# Fitting a minibinder to an AMP-binding enzyme domain

Our target was an AMP-binding enzyme C-terminal domain-containing protein: MILSSGFNVYPREIDEVMYTHPKVLRACAVGVPDEKRGESVKLFIVLKPGATMTESEAIDYCKVRLSAYKVPKYVEFIDELPLTAIGKPDRKVLKQRELEKLKS

We started from this 81-residue minibinder: QYYYKYYYYQYRQNYYQDKLDRLIQLMEDGGSKEELEKQYVKVFDDFDDFVDEIDGSAEGQKALKAFHDLFDDVLRRIRAR

Backbone model:
Amino acid sequence: MILSSGFNVYPREIDEVMYTHPKVLRACAVGVPDEKRGESVKLFIVLKPGATMTESEAIDYCKVRLSAYKVPKYVEFIDELPLTAIGKPDRKVLKQRELEKLKS
Amino acid sequence: QYYYKYYYYQYRQNYYQDKLDRLIQLMEDGGSKEELEKQYVKVFDDFDDFVDEIDGSAEGQKALKAFHDLFDDVLRRIRAR
């Protein structure tokens, strides 16, 4: 669960919206630290082979499909998501990677 | 400080209500779903800039909820088309 501007945001809901996009292979939303909101939503997307998408396209897709407070502030496209032992996207690993970037 | 914030949030509430009422009017005038979504995104972007100005006080949280309820109602109507 992500706590953004006092709202509870369930990252799976965002992922499921992105899975409806024909270009998206995998998606995984995480909370990242945000000075004004406490946390903000960052969405990681793996695109299908040969597909292209911009950050704005992904965010706009969410804007018309999710309550405003659930819409990602940031999107990053990556080649692969880290996976748990049972093969699900590993939000904990992604979040830890984002926290390590802030130390840099 | 509380009194000033109350009037500021009320002013912003009226502002977004007006913009969203114009969108509802476009919907009633037969605007396409694609056109409605495009206009909704424009109002959304204006609102998203404002959200970061709202503080964590009880007044701010009440205002945030009221704003999001308003946007959710309009979005639901667009998506029903």

The site on the target included a helical stretch bearing Lys63, Val64, Ala68 and Tyr69, strand residues Phe7 and Arg37, and loop residues Ser5, Lys36 and Ser67. The binder faced it with its second and third helices.

Every structure and every effect on binding you will meet here came from computation, not experiment. In each round, a script changed binder residues in the best design so far, which I will call the template.

## 1. Phe44Met

We began with Phe44Met, whose predicted effect on binding was neutral. On helix 2, phenylalanine had rested against target Lys63, Ala68 and Val71, and methionine kept the first two. Binder Asp48 also switched its salt bridge from target Arg37 to Lys63. The ring seemed dispensable, but the template stayed.

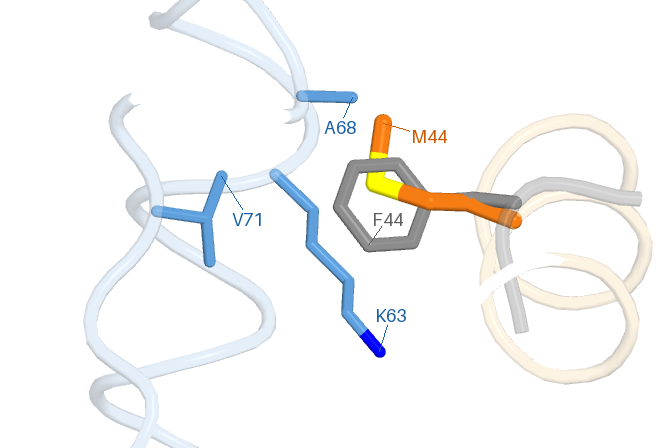
Phe44Met beside target Lys63, Ala68 and Val71, with the old side chain gray, the new one orange and target residues blue. Throughout, dashed lines are the polar contacts of just the one model drawn; the text goes by what most predictions agree on, which may be fewer bonds.

## 2. Val41Ala + Asp72His + Leu75Phe

Carrying Val41Ala + Asp72His + Leu75Phe, the binder formed a far weaker predicted interaction than the template, and it docked differently. Ala41 lost target Lys63. His72 gave up the aspartate's hydrogen bond to target Ser67 for one to the Ser5 backbone, while Phe75 left target Val64 for Phe7 and Tyr69. Any of the three could have caused the shift, and none was kept.

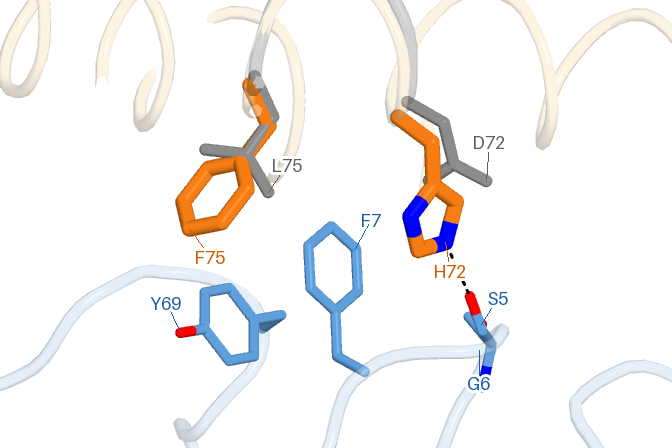
Asp72His and Leu75Phe near target Ser5, Gly6, Phe7 and Tyr69, with the old binder laid onto the new pose.

## 3. Val41Ile + Phe47Leu + Val51Ile + His68Phe

The variant Val41Ile + Phe47Leu + Val51Ile + His68Phe showed a gain in predicted affinity and became the template. Ile41 extended valine's contact with target Lys63 to Asp60 and Val64. Phe68, on helix 3, met the same target Phe7, Ala68 and Tyr69 as histidine had, but with a less polar ring. Leu47 made no lasting contact, and Ile51 only grazed the target. Better nonpolar packing was a plausible reason, though no single change could take the credit.

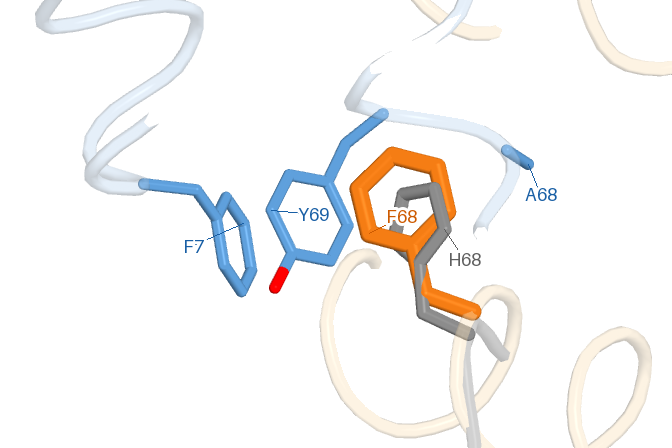
His68Phe with target Phe7, Ala68 and Tyr69.

## 4. Ile51Ala

When Ile51Ala was introduced, the computed verdict was impaired binding. Isoleucine had only brushed target Ser5 and Arg37, and alanine reached neither. That light touch may have mattered, or the larger side chain may have supported the binder's own helices. We kept isoleucine.

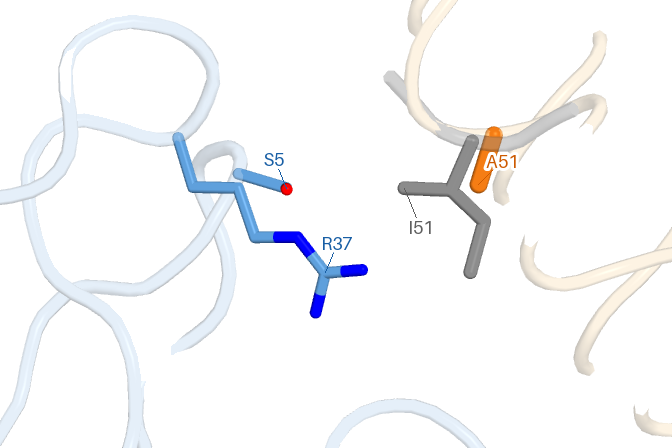
Ile51Ala near target Ser5 and Arg37.

## 5. Arg79Gln

Next came Arg79Gln, with a neutral predicted effect. Near the end of helix 3, arginine had hydrogen-bonded to the target's Val64 backbone while lying against the like-charged Arg65. Glutamine kept the bond and shed both the packing and the repulsion, which perhaps cancelled out. The template was unchanged.

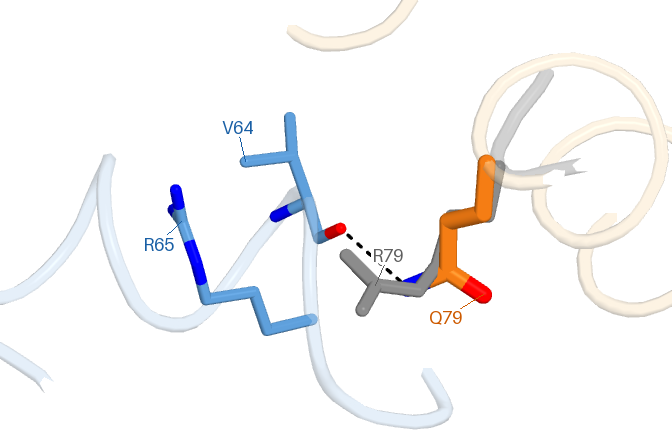
Arg79Gln beside target Val64 and Arg65.

## 6. Asp55Ala + Asp73Asn + Arg79Gln

With Asp55Ala + Asp73Asn + Arg79Gln, the modelled interaction was stronger, and all three were carried forward. In the binder's loop, Asp55 had lacked a steady partner, whereas alanine nestled against target Ser5 and Arg37. Binder Ile51 now packed against that arginine too, and Asp48 gained a backbone hydrogen bond with it.

Position 73 stayed clear of the target, and Gln79 behaved as it had alone. I would suspect a closer fit at the loop, but Ala55 was never tested by itself.

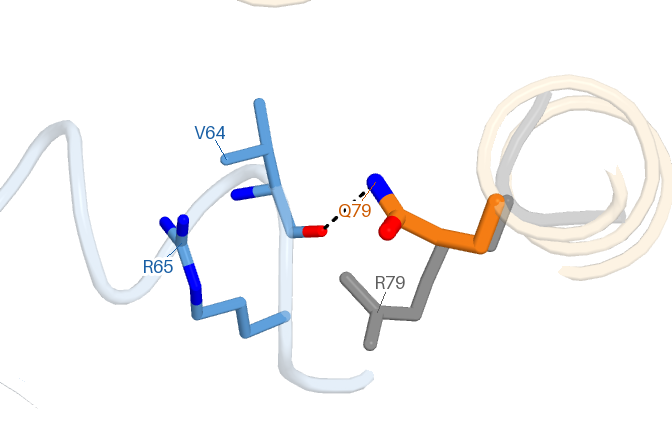
Arg79Gln with target Val64 and Arg65.

## 7. Glu37Lys + Asp48Arg + Phe68Ala

The variant Glu37Lys + Asp48Arg + Phe68Ala showed a large loss in predicted affinity and was dropped. Binder Lys37 still touched target Val64. Reversing the charge at 48, however, removed the salt bridge and hydrogen bond with target Arg37, and the new arginine bonded to the backbone of target Pro72 and Lys73. Binder Ala68 retained only Tyr69 of its three target partners. Either the lost charge pair or the lost ring could have been costly.

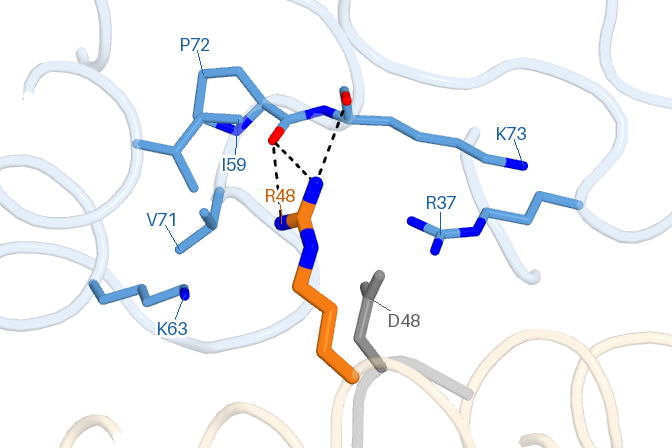
Asp48Arg among target Arg37, Lys63, Pro72 and Lys73.

## 8. Phe44Met + Ile51Phe + Phe68Asn + Leu75Ile

With Phe44Met + Ile51Phe + Phe68Asn + Leu75Ile in place, the prediction was impaired binding, so the template stood. Met44 again let go of target Val71, and Ile75 stayed on Val64. Phe51 left target Arg37 for Ala68 and Tyr69, while the small, polar Asn68 held only Tyr69. Since Met44 had been neutral alone, the rearranged packing at 51 and 68 was the likelier cause.

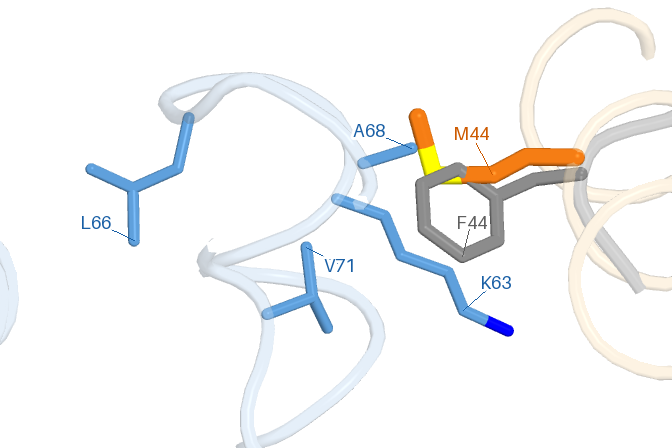
Phe44Met near target Lys63, Leu66, Ala68 and Val71.

## 9. Gly56Ser

Gly56Ser came out neutral for predicted binding and was not adopted. This loop residue made a backbone-to-backbone hydrogen bond with target Lys36 both before and after. Such a bond needs no particular side chain, which may be why serine was tolerated.

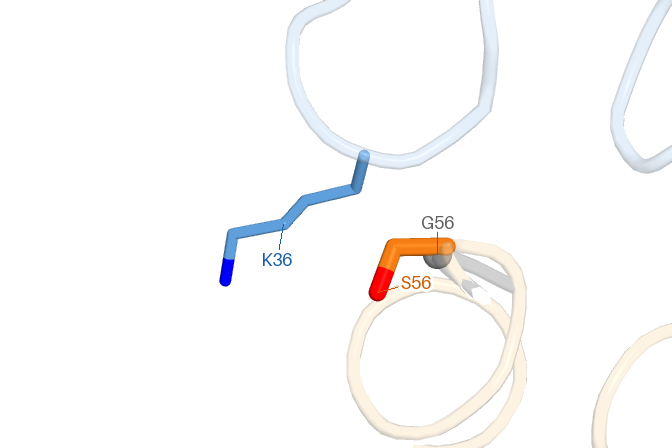
Gly56Ser beside target Lys36.

## 10. Asp48Tyr + Ala55Leu + Asp72Thr

Carrying Asp48Tyr + Ala55Leu + Asp72Thr, the binder had a much weaker predicted interaction and could not be placed reliably, so we moved on without them. In the template, Asp48 had paired with target Arg37, Ala55 had sat against Ser5 and Arg37, and Asp72 had bonded to Ser67. Losing two carboxylates while crowding the loop might have been responsible, but there were no trustworthy new contacts to check.

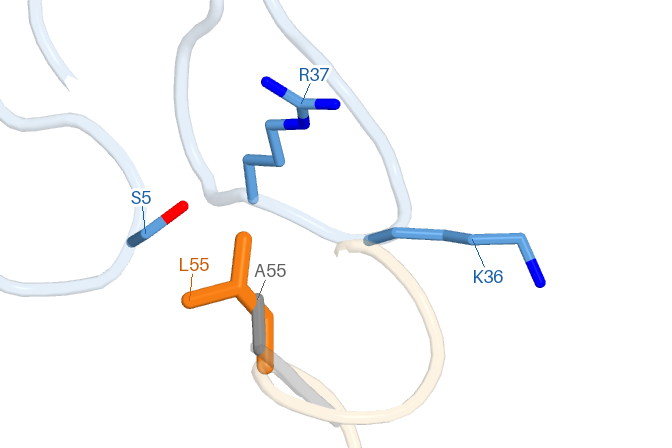
Ala55Leu near target Ser5, Lys36 and Arg37, with the variant laid onto the earlier design's pose.

## 11. Tyr40Asp + Asp52Glu + Ala55Glu + Leu75Phe

The variant Tyr40Asp + Asp52Glu + Ala55Glu + Leu75Phe lost heavily in computed affinity and was discarded. Tyr40 had skimmed target Lys63 and Val64, and Leu75 had leaned on Val64. Asp52 had formed salt bridges with target Arg37 and Lys73, close to the acidic Asp34. Longer acids at 52 and 55 may have fitted that corner poorly, though with the docking uncertain this remained a guess.

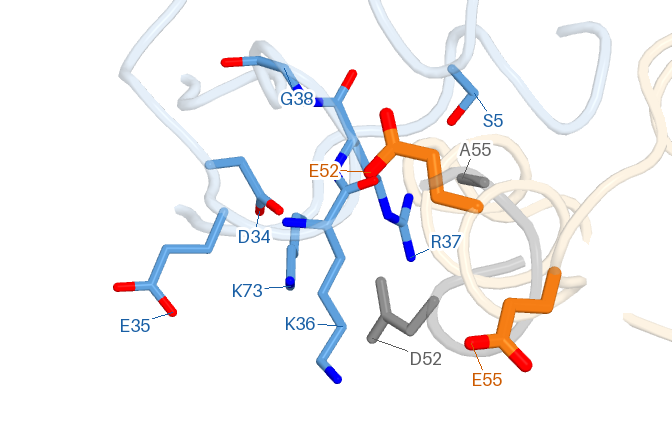
Asp52Glu and Ala55Glu near target Ser5, Asp34, Lys36, Arg37 and Lys73, with the variant laid onto the earlier design's pose.

## 12. Asp52Tyr

When Asp52Tyr went in alone, predicted binding was severely impaired. Tyrosine lay against target Lys36 and Arg37 but could replace neither salt bridge. Binder Asp48 lost its backbone hydrogen bond with Arg37, and Ile51 and Ala55 lost their packing there as well. The short acid seemed to hold this whole cluster together, and we retained it.

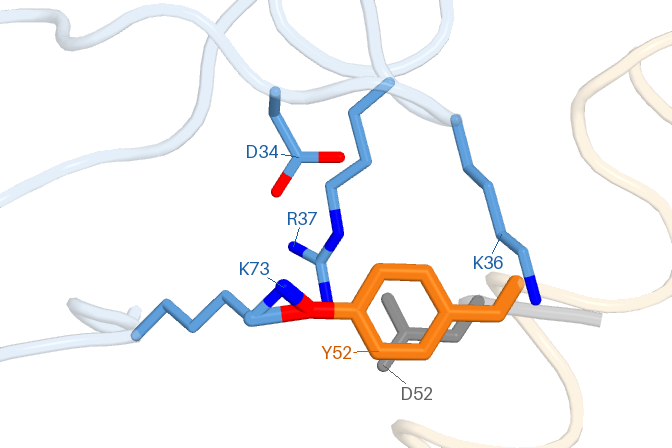
Asp52Tyr among target Asp34, Lys36, Arg37 and Lys73.

## 13. Leu64Met

The computed effect of Leu64Met was strongly unfavorable. On helix 3, leucine had hardly reached target Ser5 and Phe7, and methionine packed against both. Meanwhile, binder Ala55 lost target Ser5, and binder Gln61 lost target Gly6. The longer chain may have displaced its neighbors, although these contacts did not fully explain so large a drop. Leucine stayed.

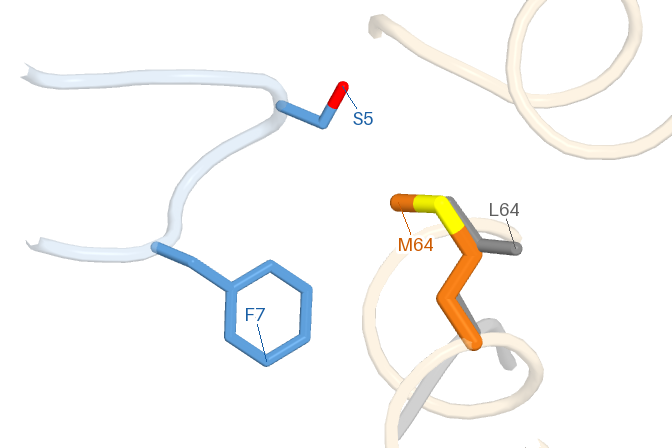
Leu64Met beside target Ser5 and Phe7.

## 14. Leu75Trp

Carrying Leu75Trp, the binder formed a far weaker modelled interaction, and the template held. Leucine had touched only target Val64. Tryptophan added Arg65, Leu66 and a hydrogen bond to the Val64 backbone, so the contacts offered no explanation. Both variants with Phe75 had also fared badly, hinting that a bulky ring was awkward here.

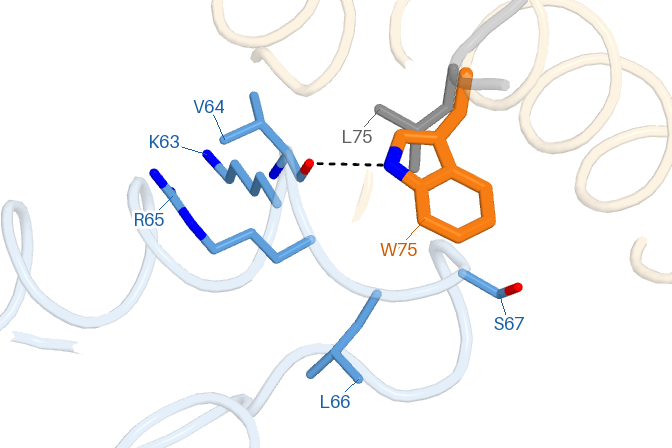
Leu75Trp along target Lys63, Val64, Arg65, Leu66 and Ser67.

## 15. Glu37Gln + Asp45Glu + Leu64Gln + Phe68Ile

The variant Glu37Gln + Asp45Glu + Leu64Gln + Phe68Ile showed a steep fall in predicted affinity and was set aside. Gln37 stayed on target Val64, but Glu45, despite keeping the charge, lost the salt bridge to target Lys63. Gln64 settled against target Phe7, while Ile68 lost contact with that ring. Matching charge or hydrophobicity apparently did not guarantee fit, though the blame could not be divided.

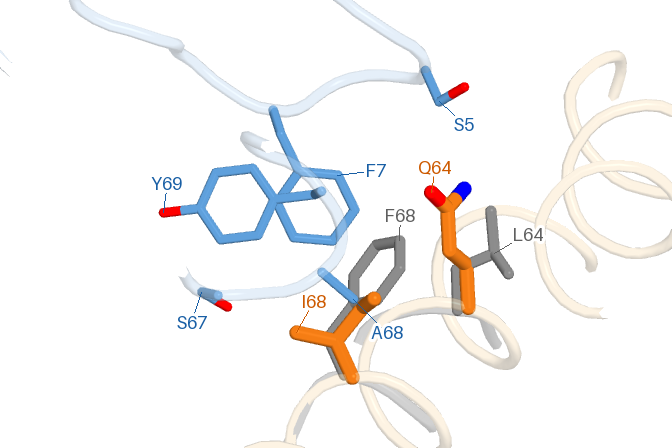
Phe68Ile and Leu64Gln near target Ser5, Phe7, Ala68 and Tyr69.

## 16. Asp45Thr + Phe68Trp + Gln79Tyr

With Asp45Thr + Phe68Trp + Gln79Tyr, the computed verdict was a large impairment, and none was kept. Thr45 made a hydrogen bond to target Lys63 in place of the salt bridge, and binder Asp48 turned from target Arg37 to that lysine. Trp68 kept phenylalanine's three partners. Tyr79 touched target Val64 but lost the bond to its backbone. Disrupted polar pairing may have contributed, as may the larger rings.

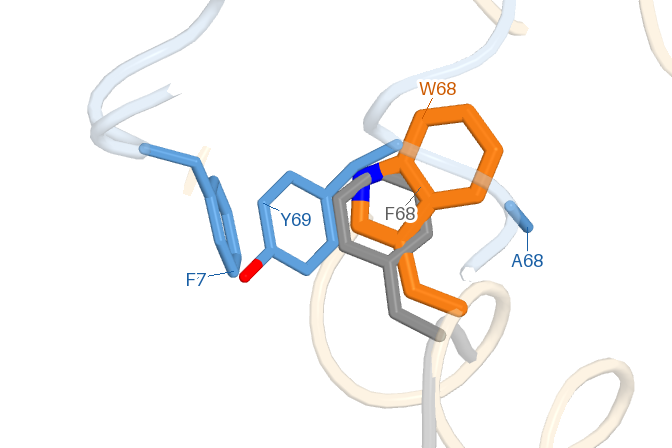
Phe68Trp with target Phe7, Ala68 and Tyr69.

## 17. Phe44Ala

Phe44Ala was favorable for predicted binding and gave us a new template. Alanine lost target Ala68 and Val71 and only just reached Lys63. Yet binder Asp48 now formed a salt bridge with Lys63 while keeping the one with Arg37, and Asp45 sat nearer the like-charged target Asp60.

Removing bulk perhaps let one aspartate serve two positive partners. You will recall that with the neutral Phe44Met, it had merely exchanged one for the other.

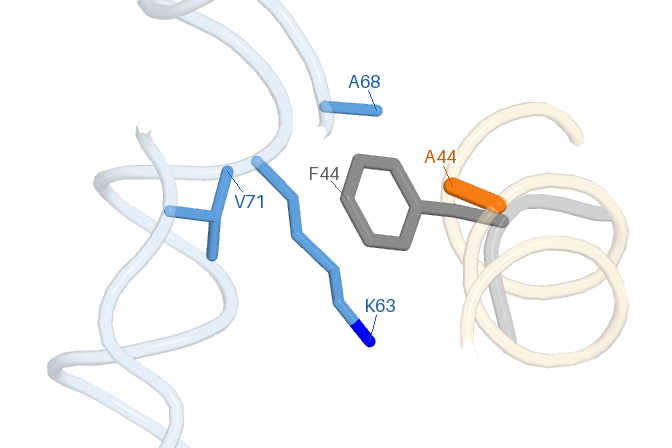
Phe44Ala beside target Lys63, Ala68 and Val71.

## 18. Tyr4Met + Lys19Glu + Lys65Glu

Carrying Tyr4Met + Lys19Glu + Lys65Glu, the binder had a far weaker predicted interaction and no dependable docking, so the template remained. Tyr4 and Lys19, on helix 1, had made no lasting target contact, while Lys65 had lain against target Phe7. Glutamate is shorter and less suited to an aromatic face, but effects on the binder's own fold were also possible.

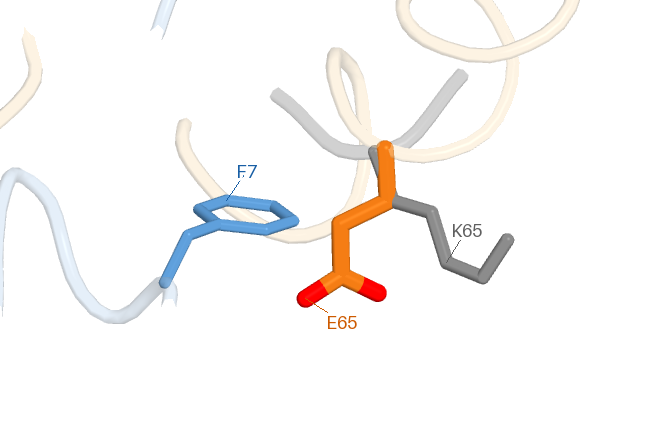
Lys65Glu near target Phe7, with the variant laid onto the earlier design's pose.

## 19. Asp69Arg

The variant Asp69Arg showed essentially no change in predicted affinity and was not taken forward. Neither side chain at this helix 3 position engaged the target steadily, which probably explained why even a charge reversal made little difference.

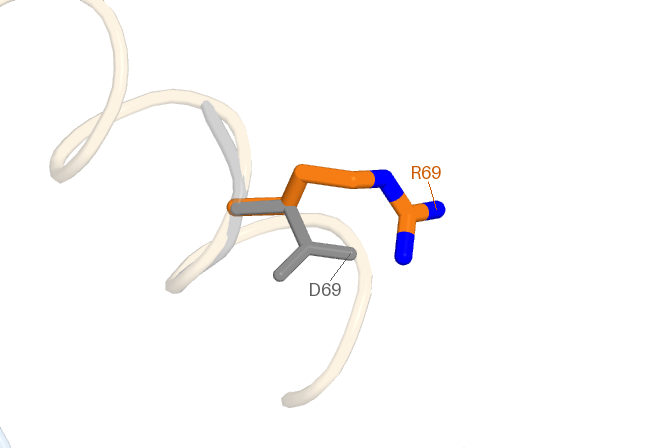
Asp69Arg, with no target residue close enough to be drawn.

## What this target wanted

The best design was the one from round 17: QYYYKYYYYQYRQNYYQDKLDRLIQLMEDGGSKEELEKQYIKVADDLDDFIDEIAGSAEGQKALKAFFDLFDNVLRRIQAR

It carried Val41Ile + Phe44Ala + Phe47Leu + Val51Ile + Asp55Ala + His68Phe + Asp73Asn + Arg79Gln. Its interface was modelled with confidence, and its predicted binding was far better than the starting design's.

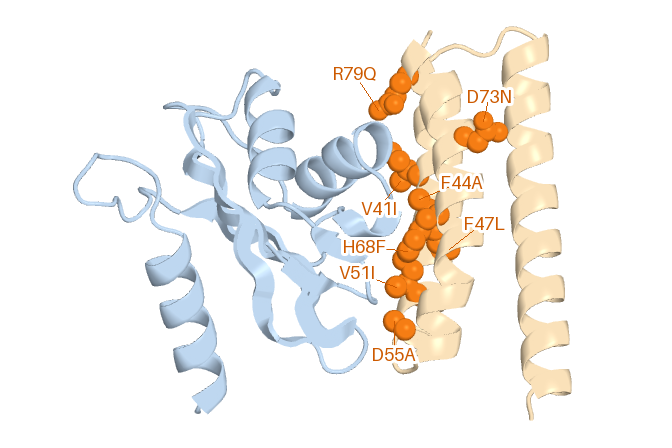
The whole final complex, with the target pale blue, the binder pale orange and side chains that differ from the start as orange spheres.

The predictions favored short acids on helix 2 facing the target's positive charges: Asp45 with Lys63, Asp48 with Arg37 and Lys63, and Asp52 with Arg37 and Lys73. Around them, they favored a small residue at binder position 44, isoleucine at 51 and, less certainly, isoleucine at 41 and alanine at 55.

On helix 3, the preferred design set Phe68 against target Phe7, Ala68 and Tyr69, with Lys65 also on Phe7. Its Asp72 bonded to target Ser67, Leu75 packed against Val64, and Gln79 bonded to that valine's backbone, as arginine also could. Support for the residues at 65, 68 and 72 came only from combined changes.

The clearest things to avoid were alanine at binder position 51, tyrosine at 52, methionine at 64 and tryptophan at 75. Overall, the predictions favored well-placed charge pairs and moderately sized nonpolar side chains over bulk that simply touched more of the target.